A glutamate lies amid mostly nonpolar neighbors on a helical face of tubulin-specific chaperone A from Trebouxiaceae. The rest of this site, also helical, combines alanines and leucines with acidic and basic side chains. The binder is a nanobody, and each mutant is made from the best design so far, the incumbent, and compared with it. All structures and effects here come from computational prediction, not from measurement.

Target sequence: MADQEIRQVKIKTGSVRRLAKELALYEKEREAEQAKVDRLKADGAEIHDLKHAENVLAEASMMIPDTRQRLQAALGDLKYLVAEVEDNPDVIASEEFAAAKAIIAEMEPLFQ

Starting nanobody: EVQLVESGGGLVQAGGSLRLSCVASGITQDMFFMAWYRQPPGNERDWVATIMAGRITYADSVKGRFTVSRDNAKNTLYLQMNSLEPEDTATYYCWDLMNDIWGQGTLVTVSS

In silico complex, binder last:
Amino acid sequence: MADQEIRQVKIKTGSVRRLAKELALYEKEREAEQAKVDRLKADGAEIHDLKHAENVLAEASMMIPDTRQRLQAALGDLKYLVAEVEDNPDVIASEEFAAAKAIIAEMEPLFQ
Amino acid sequence: EVQLVESGGGLVQAGGSLRLSCVASGITQDMFFMAWYRQPPGNERDWVATIMAGRITYADSVKGRFTVSRDNAKNTLYLQMNSLEPEDTATYYCWDLMNDIWGQGTLVTVSS
Repeated sequence: MADQEIRQVKIKTGSVRRLAKELALYEKEREAEQAKVDRLKADGAEIHDLKHAENVLAEASMMIPDTRQRLQAALGDLKYLVAEVEDNPDVIASEEFAAAKAIIAEMEPLFQ
Repeated sequence: EVQLVESGGGLVQAGGSLRLSCVASGITQDMFFMAWYRQPPGNERDWVATIMAGRITYADSVKGRFTVSRDNAKNTLYLQMNSLEPEDTATYYCWDLMNDIWGQGTLVTVSS
């Protein structure tokens, strides 16, 4: 039934979207912490404060490769599902299928 | 509370240009992860362009003709659309992917 296939497309699209948002959150945190480290160095901050900020930066940076890998896997799963269901006219006419195609187009450049 | 308001849509002849604005109001962010989408009449919503962590990517159909820019002082995201074609006719939406908030859209009509 097209309804079950459409539901799966919606679920996997949602997974890609959540992971893309998580990746953006970690990248935003890394940028903010990098700016803080740079500012502390420029200001000649005490070594303890600089080391603390560098540890926070390292922690934020560690999350990015793992989240990126999970996003790539989720994108692969969605692409596989889209290819499996694209011969069903009821599915390809759905808003959920269009959303899946759109997010695939949006996310693929991140992994080229 | 964050709200997005698009403006700048209208009627334009093929080959013309328009600049769309997306103004964030309320408690605004740095527009770290934002996108432009469009919905042609009677069709599904399509991806146009995304800005994430300073990186901008474009759909193939608009690449070279459309340009995204951002003015953080005005909390505004721009879409400069050049060499417009009738196929660009759509309601254009901005999307704050960090907060999962859409604007209400602005209609662009390109006549031949």

Numbering runs sequentially along each chain and follows no antibody scheme. The target's glutamate is E106, and at the start it accepts hydrogen bonds from the binder's Y37 in the framework and T50 in CDR2. The binder's CDR1 lies along the target from A20 to E31, while CDR3 reaches target residues from R17 to K28.

## Mutant 1: M52F

M52F, in CDR2, is computed to be neutral. The methionine rests against target L23 and A24, and the phenylalanine keeps both while extending to L110. A ring suits this nonpolar patch, but the added contact brings no clear gain by itself. The starting design remains the incumbent.

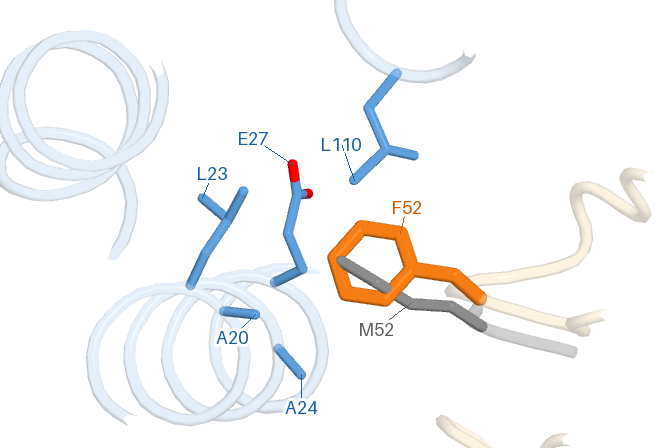
M52F, with the old side chain in gray, the new one in orange, and target A20, L23, A24, E27 and L110 in blue. These views use one predicted model apiece and draw its polar contacts as dashes; the discussion ignores those that don't recur across predictions.

## Mutant 2: F33V, M52F, D100E

Combining M52F with F33V in CDR1 and D100E in CDR3 gives a mutant that outperforms the start in silico. Binder F33 covers target A20, K21 and A24, whereas the smaller valine only grazes A24 and E106. F52 now spreads across target A20, L23, A24, M107 and L110, perhaps using room that F33 vacates. Binder D100 has no stable partner, but the longer glutamate lies against target R17 and K21 and forms a salt bridge with the lysine.

Elsewhere, the binder's Y37 and W47 gain packing on target A102 and P109, respectively, and T50 loses its hydrogen bond to E106. No single mutation can take the credit, and all three pass into the new incumbent.

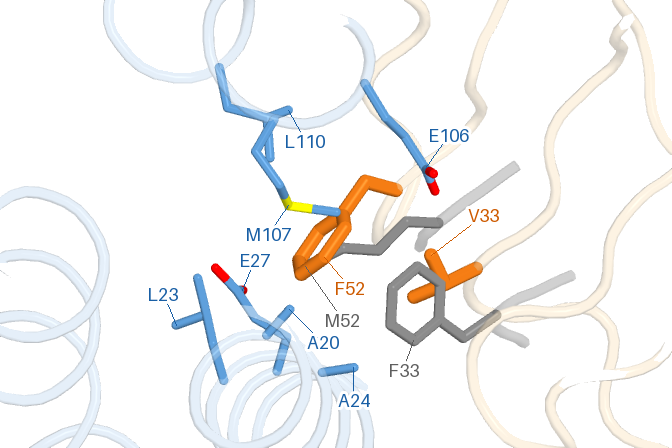
M52F and F33V with target A20, L23, A24, E106, M107 and L110.

## Mutant 3: A53S

A53S, in CDR2, leaves the prediction essentially unchanged. Like alanine, serine sits against target E27, and its hydroxyl adds a hydrogen bond to E31. Such a bond may do little more than replace bonds both groups would make with water. The incumbent keeps A53.

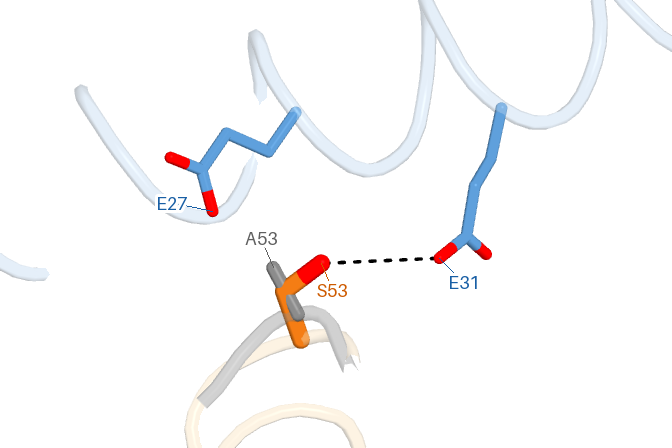
A53S beside target E27 and E31.

## Mutant 4: D30V, F32L, T50S, L97I

This mutant has D30V and F32L in CDR1, T50S in CDR2 and L97I in CDR3, and the predicted effect is strongly negative. V30 cannot make the aspartate's salt bridge to target K28. L32 still meets K28 but gives up the ring's contacts with A24 and E27. S50 hardly reaches target E106, on which the threonine rests, and residue 97 moves from target A20 to E106, setting hydrocarbon against a charged residue. Any of these changes could contribute, and none is kept.

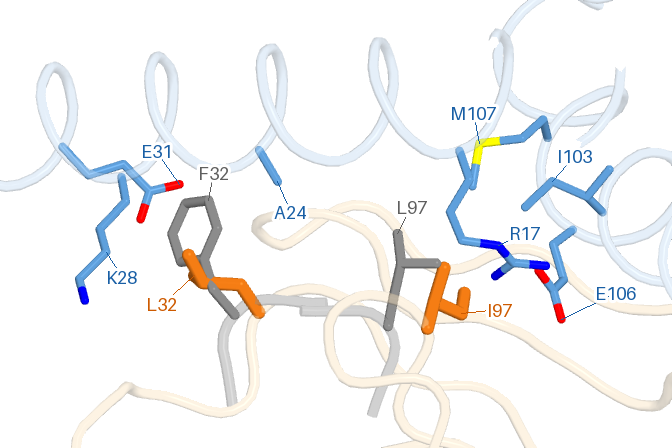
F32L and L97I with target R17, A24, K28, I103 and E106.

## Mutant 5: D30K, F32Y, R55K, E100A

With D30K, F32Y, R55K and E100A, the nanobody is expected to be a weaker binder. K30 and A100 forfeit the salt bridges to target K28 and K21. In CDR2, R55 hydrogen-bonds to the backbone of target P109 and L110, which the lysine merely brushes. Y32 preserves the ring's packing and adds a hydrogen bond to target E31. The polar losses plausibly outweigh that gain, though their individual costs are unknown. The incumbent stands.

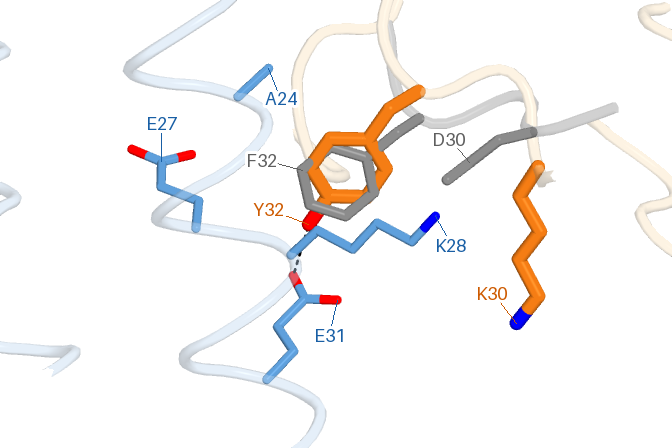
F32Y and D30K near target A24, E27, K28 and E31.

## Mutant 6: T50V

T50V is computed to be strongly unfavorable. Both side chains lie against target E106, and binder Y37 even gains packing there, so the contacts do not explain the drop. Valine has threonine's shape, with a methyl in place of the hydroxyl. One inference is that the carboxylate of E106 needs a polar neighbor here, even without a steady hydrogen bond. T50 stays.

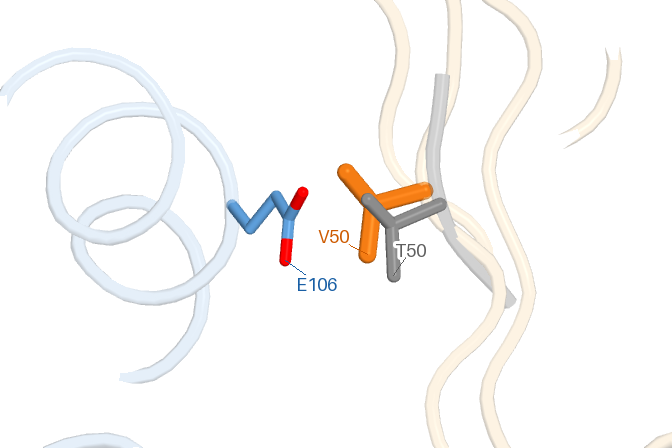
T50V next to target E106.

## Mutant 7: F52L, T57D, L97Y, E100P

F52L and T57D in CDR2 join L97Y and E100P in CDR3, and the mutant underperforms in silico by a wide margin. No reliable bound arrangement emerges, so the new contacts cannot be described. In the incumbent, F52 covers the nonpolar patch, T57 meets target P109, L97 meets A20, and E100 pairs with K21. A charge beside P109 or a proline constraining CDR3 could be disruptive, but the cause is unresolved. The set is discarded.

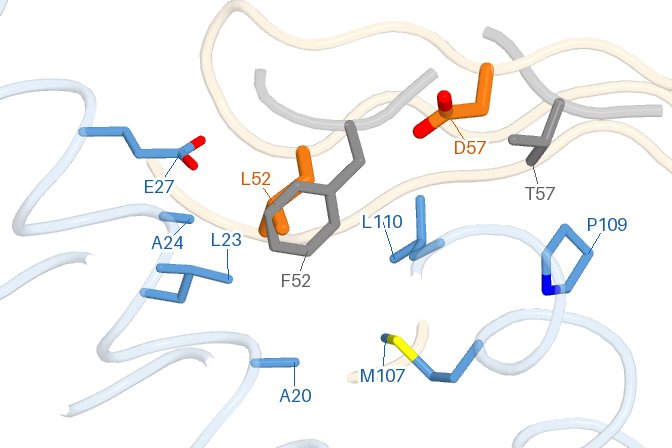
F52L and T57D with target A20, L23, A24, M107, P109 and L110.

## Mutant 8: F52L

For F52L alone, the predicted effect is negative. Leucine loses the ring's contacts with target L23 and A24 and only skims A20, M107 and L110. Hydrophobicity thus seems insufficient: the position probably also needs reach, which phenylalanine and the original methionine offer more of. The incumbent retains F52.

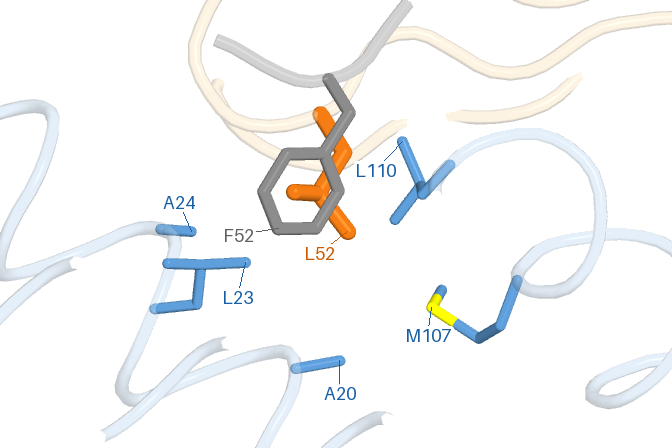
F52L among target A20, L23, A24, M107 and L110.

## Mutant 9: F32I, F52Y, W95Y

F32I, F52Y and the CDR3 mutation W95Y together perform on a par with the incumbent in silico. Y52 covers the same patch as phenylalanine and adds hydrogen bonds to the backbone of target A20 and A24. I32 holds target A24 and K28 but lets go of E27, and residue 95 makes only glancing contact before and after. The result fits the idea that either ring can fill position 52, but nothing is carried forward.

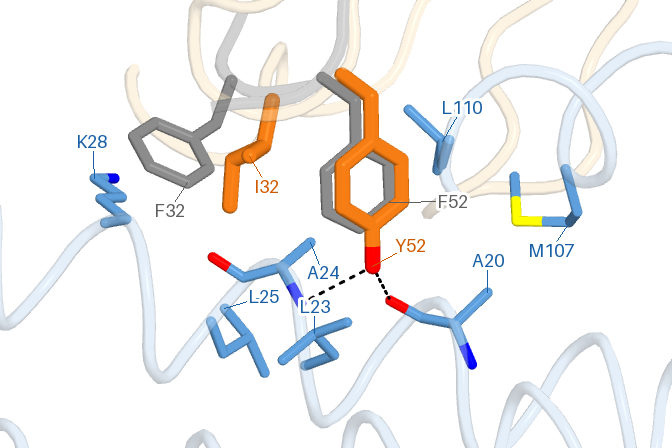
F52Y and F32I with target A20, L23, A24, K28, M107 and L110.

## Mutant 10: D30S, T50I, F52V, A53V

The combination of D30S, T50I, F52V and A53V is computed to be highly unfavorable. The nanobody's placement is too uncertain for its contacts to be read. The earlier single mutants suggest suspects, since I50 removes the hydroxyl beside target E106 and V52 is shorter even than leucine. S30 also removes the charge that pairs with target K28, while the effect of V53, at a position facing E27, cannot be separated. The incumbent is unchanged.

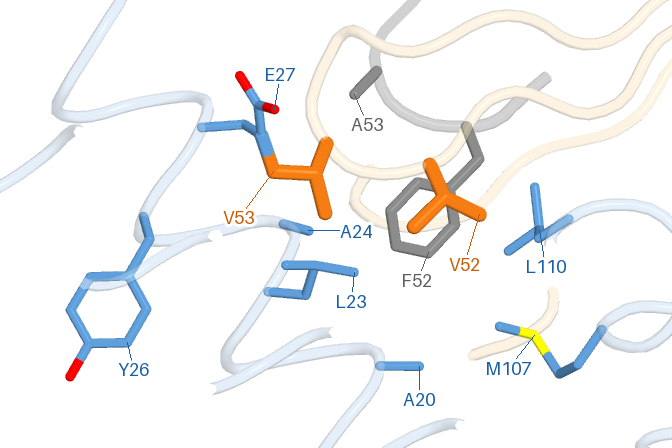
F52V and A53V with target A20, L23, A24, E27, M107 and L110.

## Mutant 11: F32L, A53V, R55I, L97H

The predicted effect of F32L, A53V, R55I and L97H is neutral. L32 loses target E27, while V53 keeps E27 and adds A24. I55 stays on target L110, shedding both the arginine's backbone hydrogen bonds and its closeness to the like-charged target R68. H97 leaves target A20 for R17, K21 and I103 and hydrogen-bonds to E106, from which binder T50 withdraws. Gains and losses may cancel, and the set is not adopted.

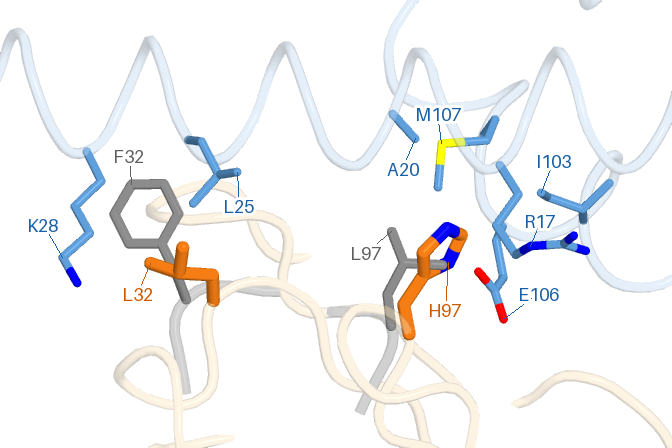
L97H and F32L with target R17, A20, K28, I103 and E106.

## Mutant 12: A53V

A53V on its own is computed to be favorable. Alanine touches only target E27, whereas valine also reaches A24. Other binder residues adjust: F32 shifts from target E27 to L25, A35 settles against E106, and W95 gains a hydrogen bond to it. Since serine is neutral at position 53, added nonpolar bulk is the likely benefit, one that companion mutations may mask in mutants 10 and 11. This mutant becomes the incumbent.

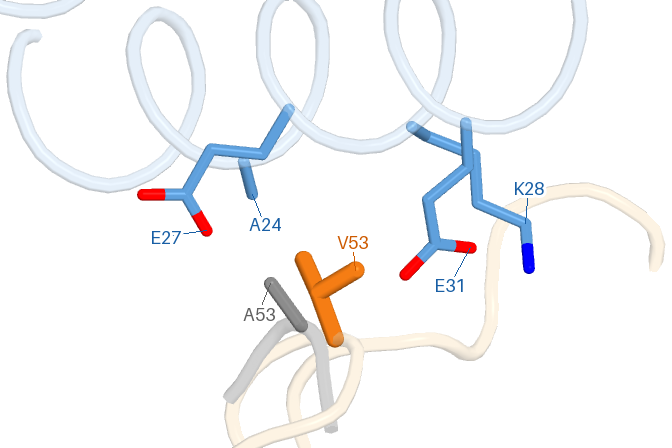
A53V beside target A24, E27, K28 and E31.

## Mutant 13: D30E, F32L, G54S, R55T

With D30E and F32L in CDR1 and G54S and R55T in CDR2, the mutant is expected to be a stronger binder. In the incumbent, D30 no longer holds the target steadily, and the longer glutamate restores the salt bridge to K28. L32 matches the ring's contacts with target A24, L25 and K28. S54 hydrogen-bonds to target E31, which glycine scarcely meets, and T55 sits against L110, which the arginine now only grazes. The gain belongs to the group, and all four enter the incumbent.

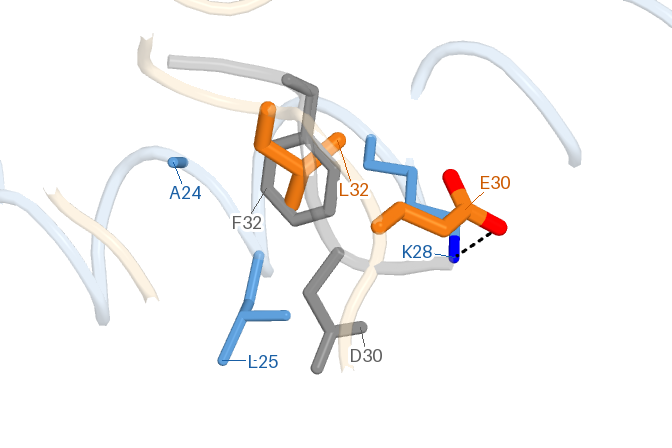
F32L and D30E with target A24, L25 and K28.

## Mutant 14: M98W

M98W, in CDR3, is computed to make little difference. Tryptophan reproduces the methionine's packing on target K21 and L25, along with the backbone hydrogen bond to K21. The larger side chain finds no new partner, and although binder L97 gains some packing, L32, W95 and E100 lose some. M98 is retained.

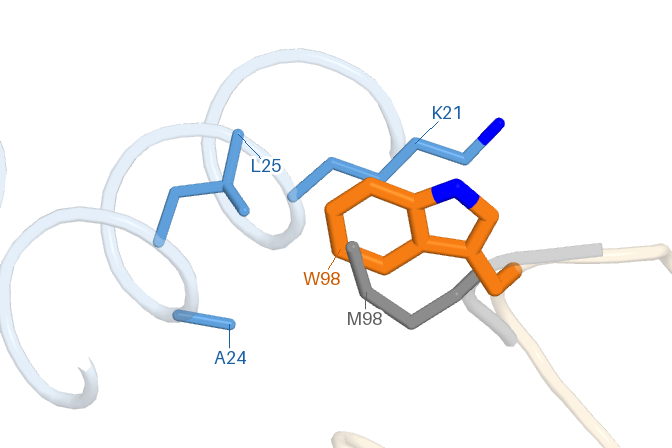
M98W near target K21, A24 and L25.

## Mutant 15: E100K

The charge reversal E100K roughly ties with the incumbent in silico. The glutamate forms salt bridges with target R17 and K21, while the lysine loses them and rests against R17, near a like charge. New backbone hydrogen bonds from binder L97 and M98 to R17 may compensate, or the salt bridges may be worth little in competition with water. The incumbent keeps E100.

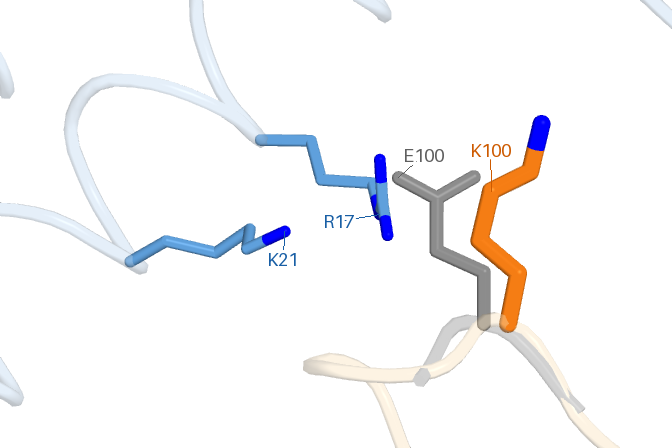
E100K beside target R17 and K21.

## Mutant 16: T50Y, V53N, S54Y, T55M

T50Y, V53N, S54Y and T55M all lie in CDR2, and their predicted effect is strongly negative. Locally, the contacts look reasonable. Y50 presses on target A105 and E106, N53 exchanges packing on E27 for a hydrogen bond, Y54 still bonds to E31, and M55 adds P109 to L110.

However, binder A35 loses target E106, and Y37 loses both its packing on A102 and its hydrogen bond to that residue's backbone. The added bulk, perhaps at position 50, may push this part of the nanobody away. None of the mutations is kept.

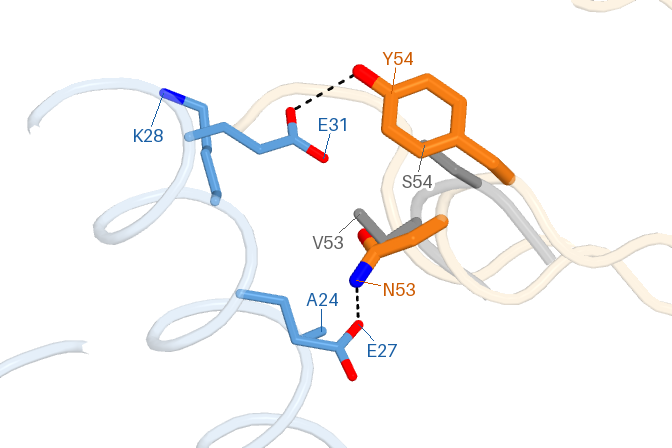
V53N and S54Y with target A24, E27, K28 and E31.

## Mutant 17: L32I

With L32I, in CDR1, the nanobody is expected to bind about as well as the incumbent. Isoleucine keeps target A24 and K28 and loses L25, suggesting that this last contact matters little. L32 stays.

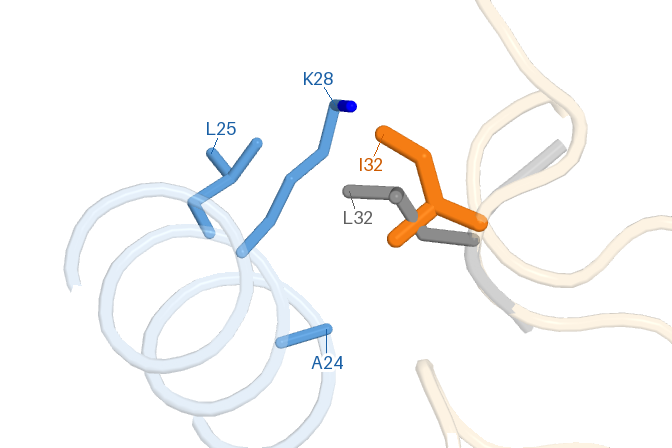
L32I near target A24, L25 and K28.

## The final design and its interface

The best design overall is mutant 13, which far outperforms the start in silico and has a confidently predicted interface. It carries D30E, F32L, F33V, M52F, A53V, G54S, R55T and D100E.

Final sequence: EVQLVESGGGLVQAGGSLRLSCVASGITQEMLVMAWYRQPPGNERDWVATIFVSTITYADSVKGRFTVSRDNAKNTLYLQMNSLEPEDTATYYCWDLMNEIWGQGTLVTVSS

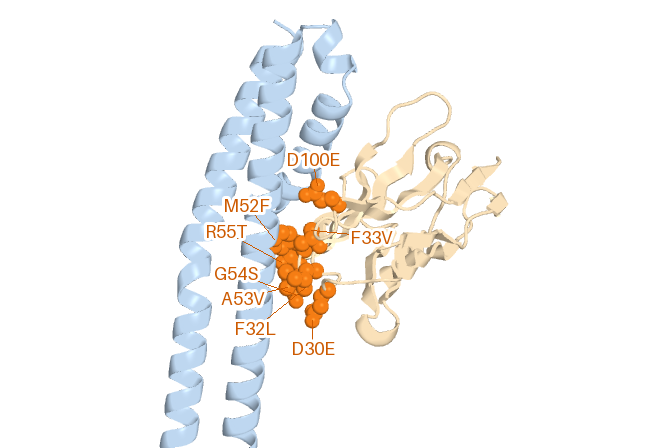
The final complex, with the target in pale blue, the binder in pale orange, and side chains that differ from the start as orange spheres.

The predictions favor nonpolar coverage of target A20, L23, A24, M107 and L110. An aromatic ring at binder position 52 supplies it, accompanied by valine at 33. Valine at 53 extends the packing across target A24 and E27 and is the only mutation shown to help by itself. Around target E106, the favored arrangement keeps threonine at binder position 50, with Y37 and W95 donating hydrogen bonds and A35 and W47 providing packing.

Farther out, the favored design pairs binder E30 with target K28, S54 with E31, and T55 with L110, though these are supported only as a group. Other binder positions are more permissive: 32 accepts leucine or isoleucine, 98 accepts methionine or tryptophan, and 100 tolerates a charge reversal despite its salt bridges.

The predictions argue against a shorter aliphatic side chain at 52 and, above all, against replacing T50. Valine there is very costly by itself, and every combination that alters this threonine also fares far worse.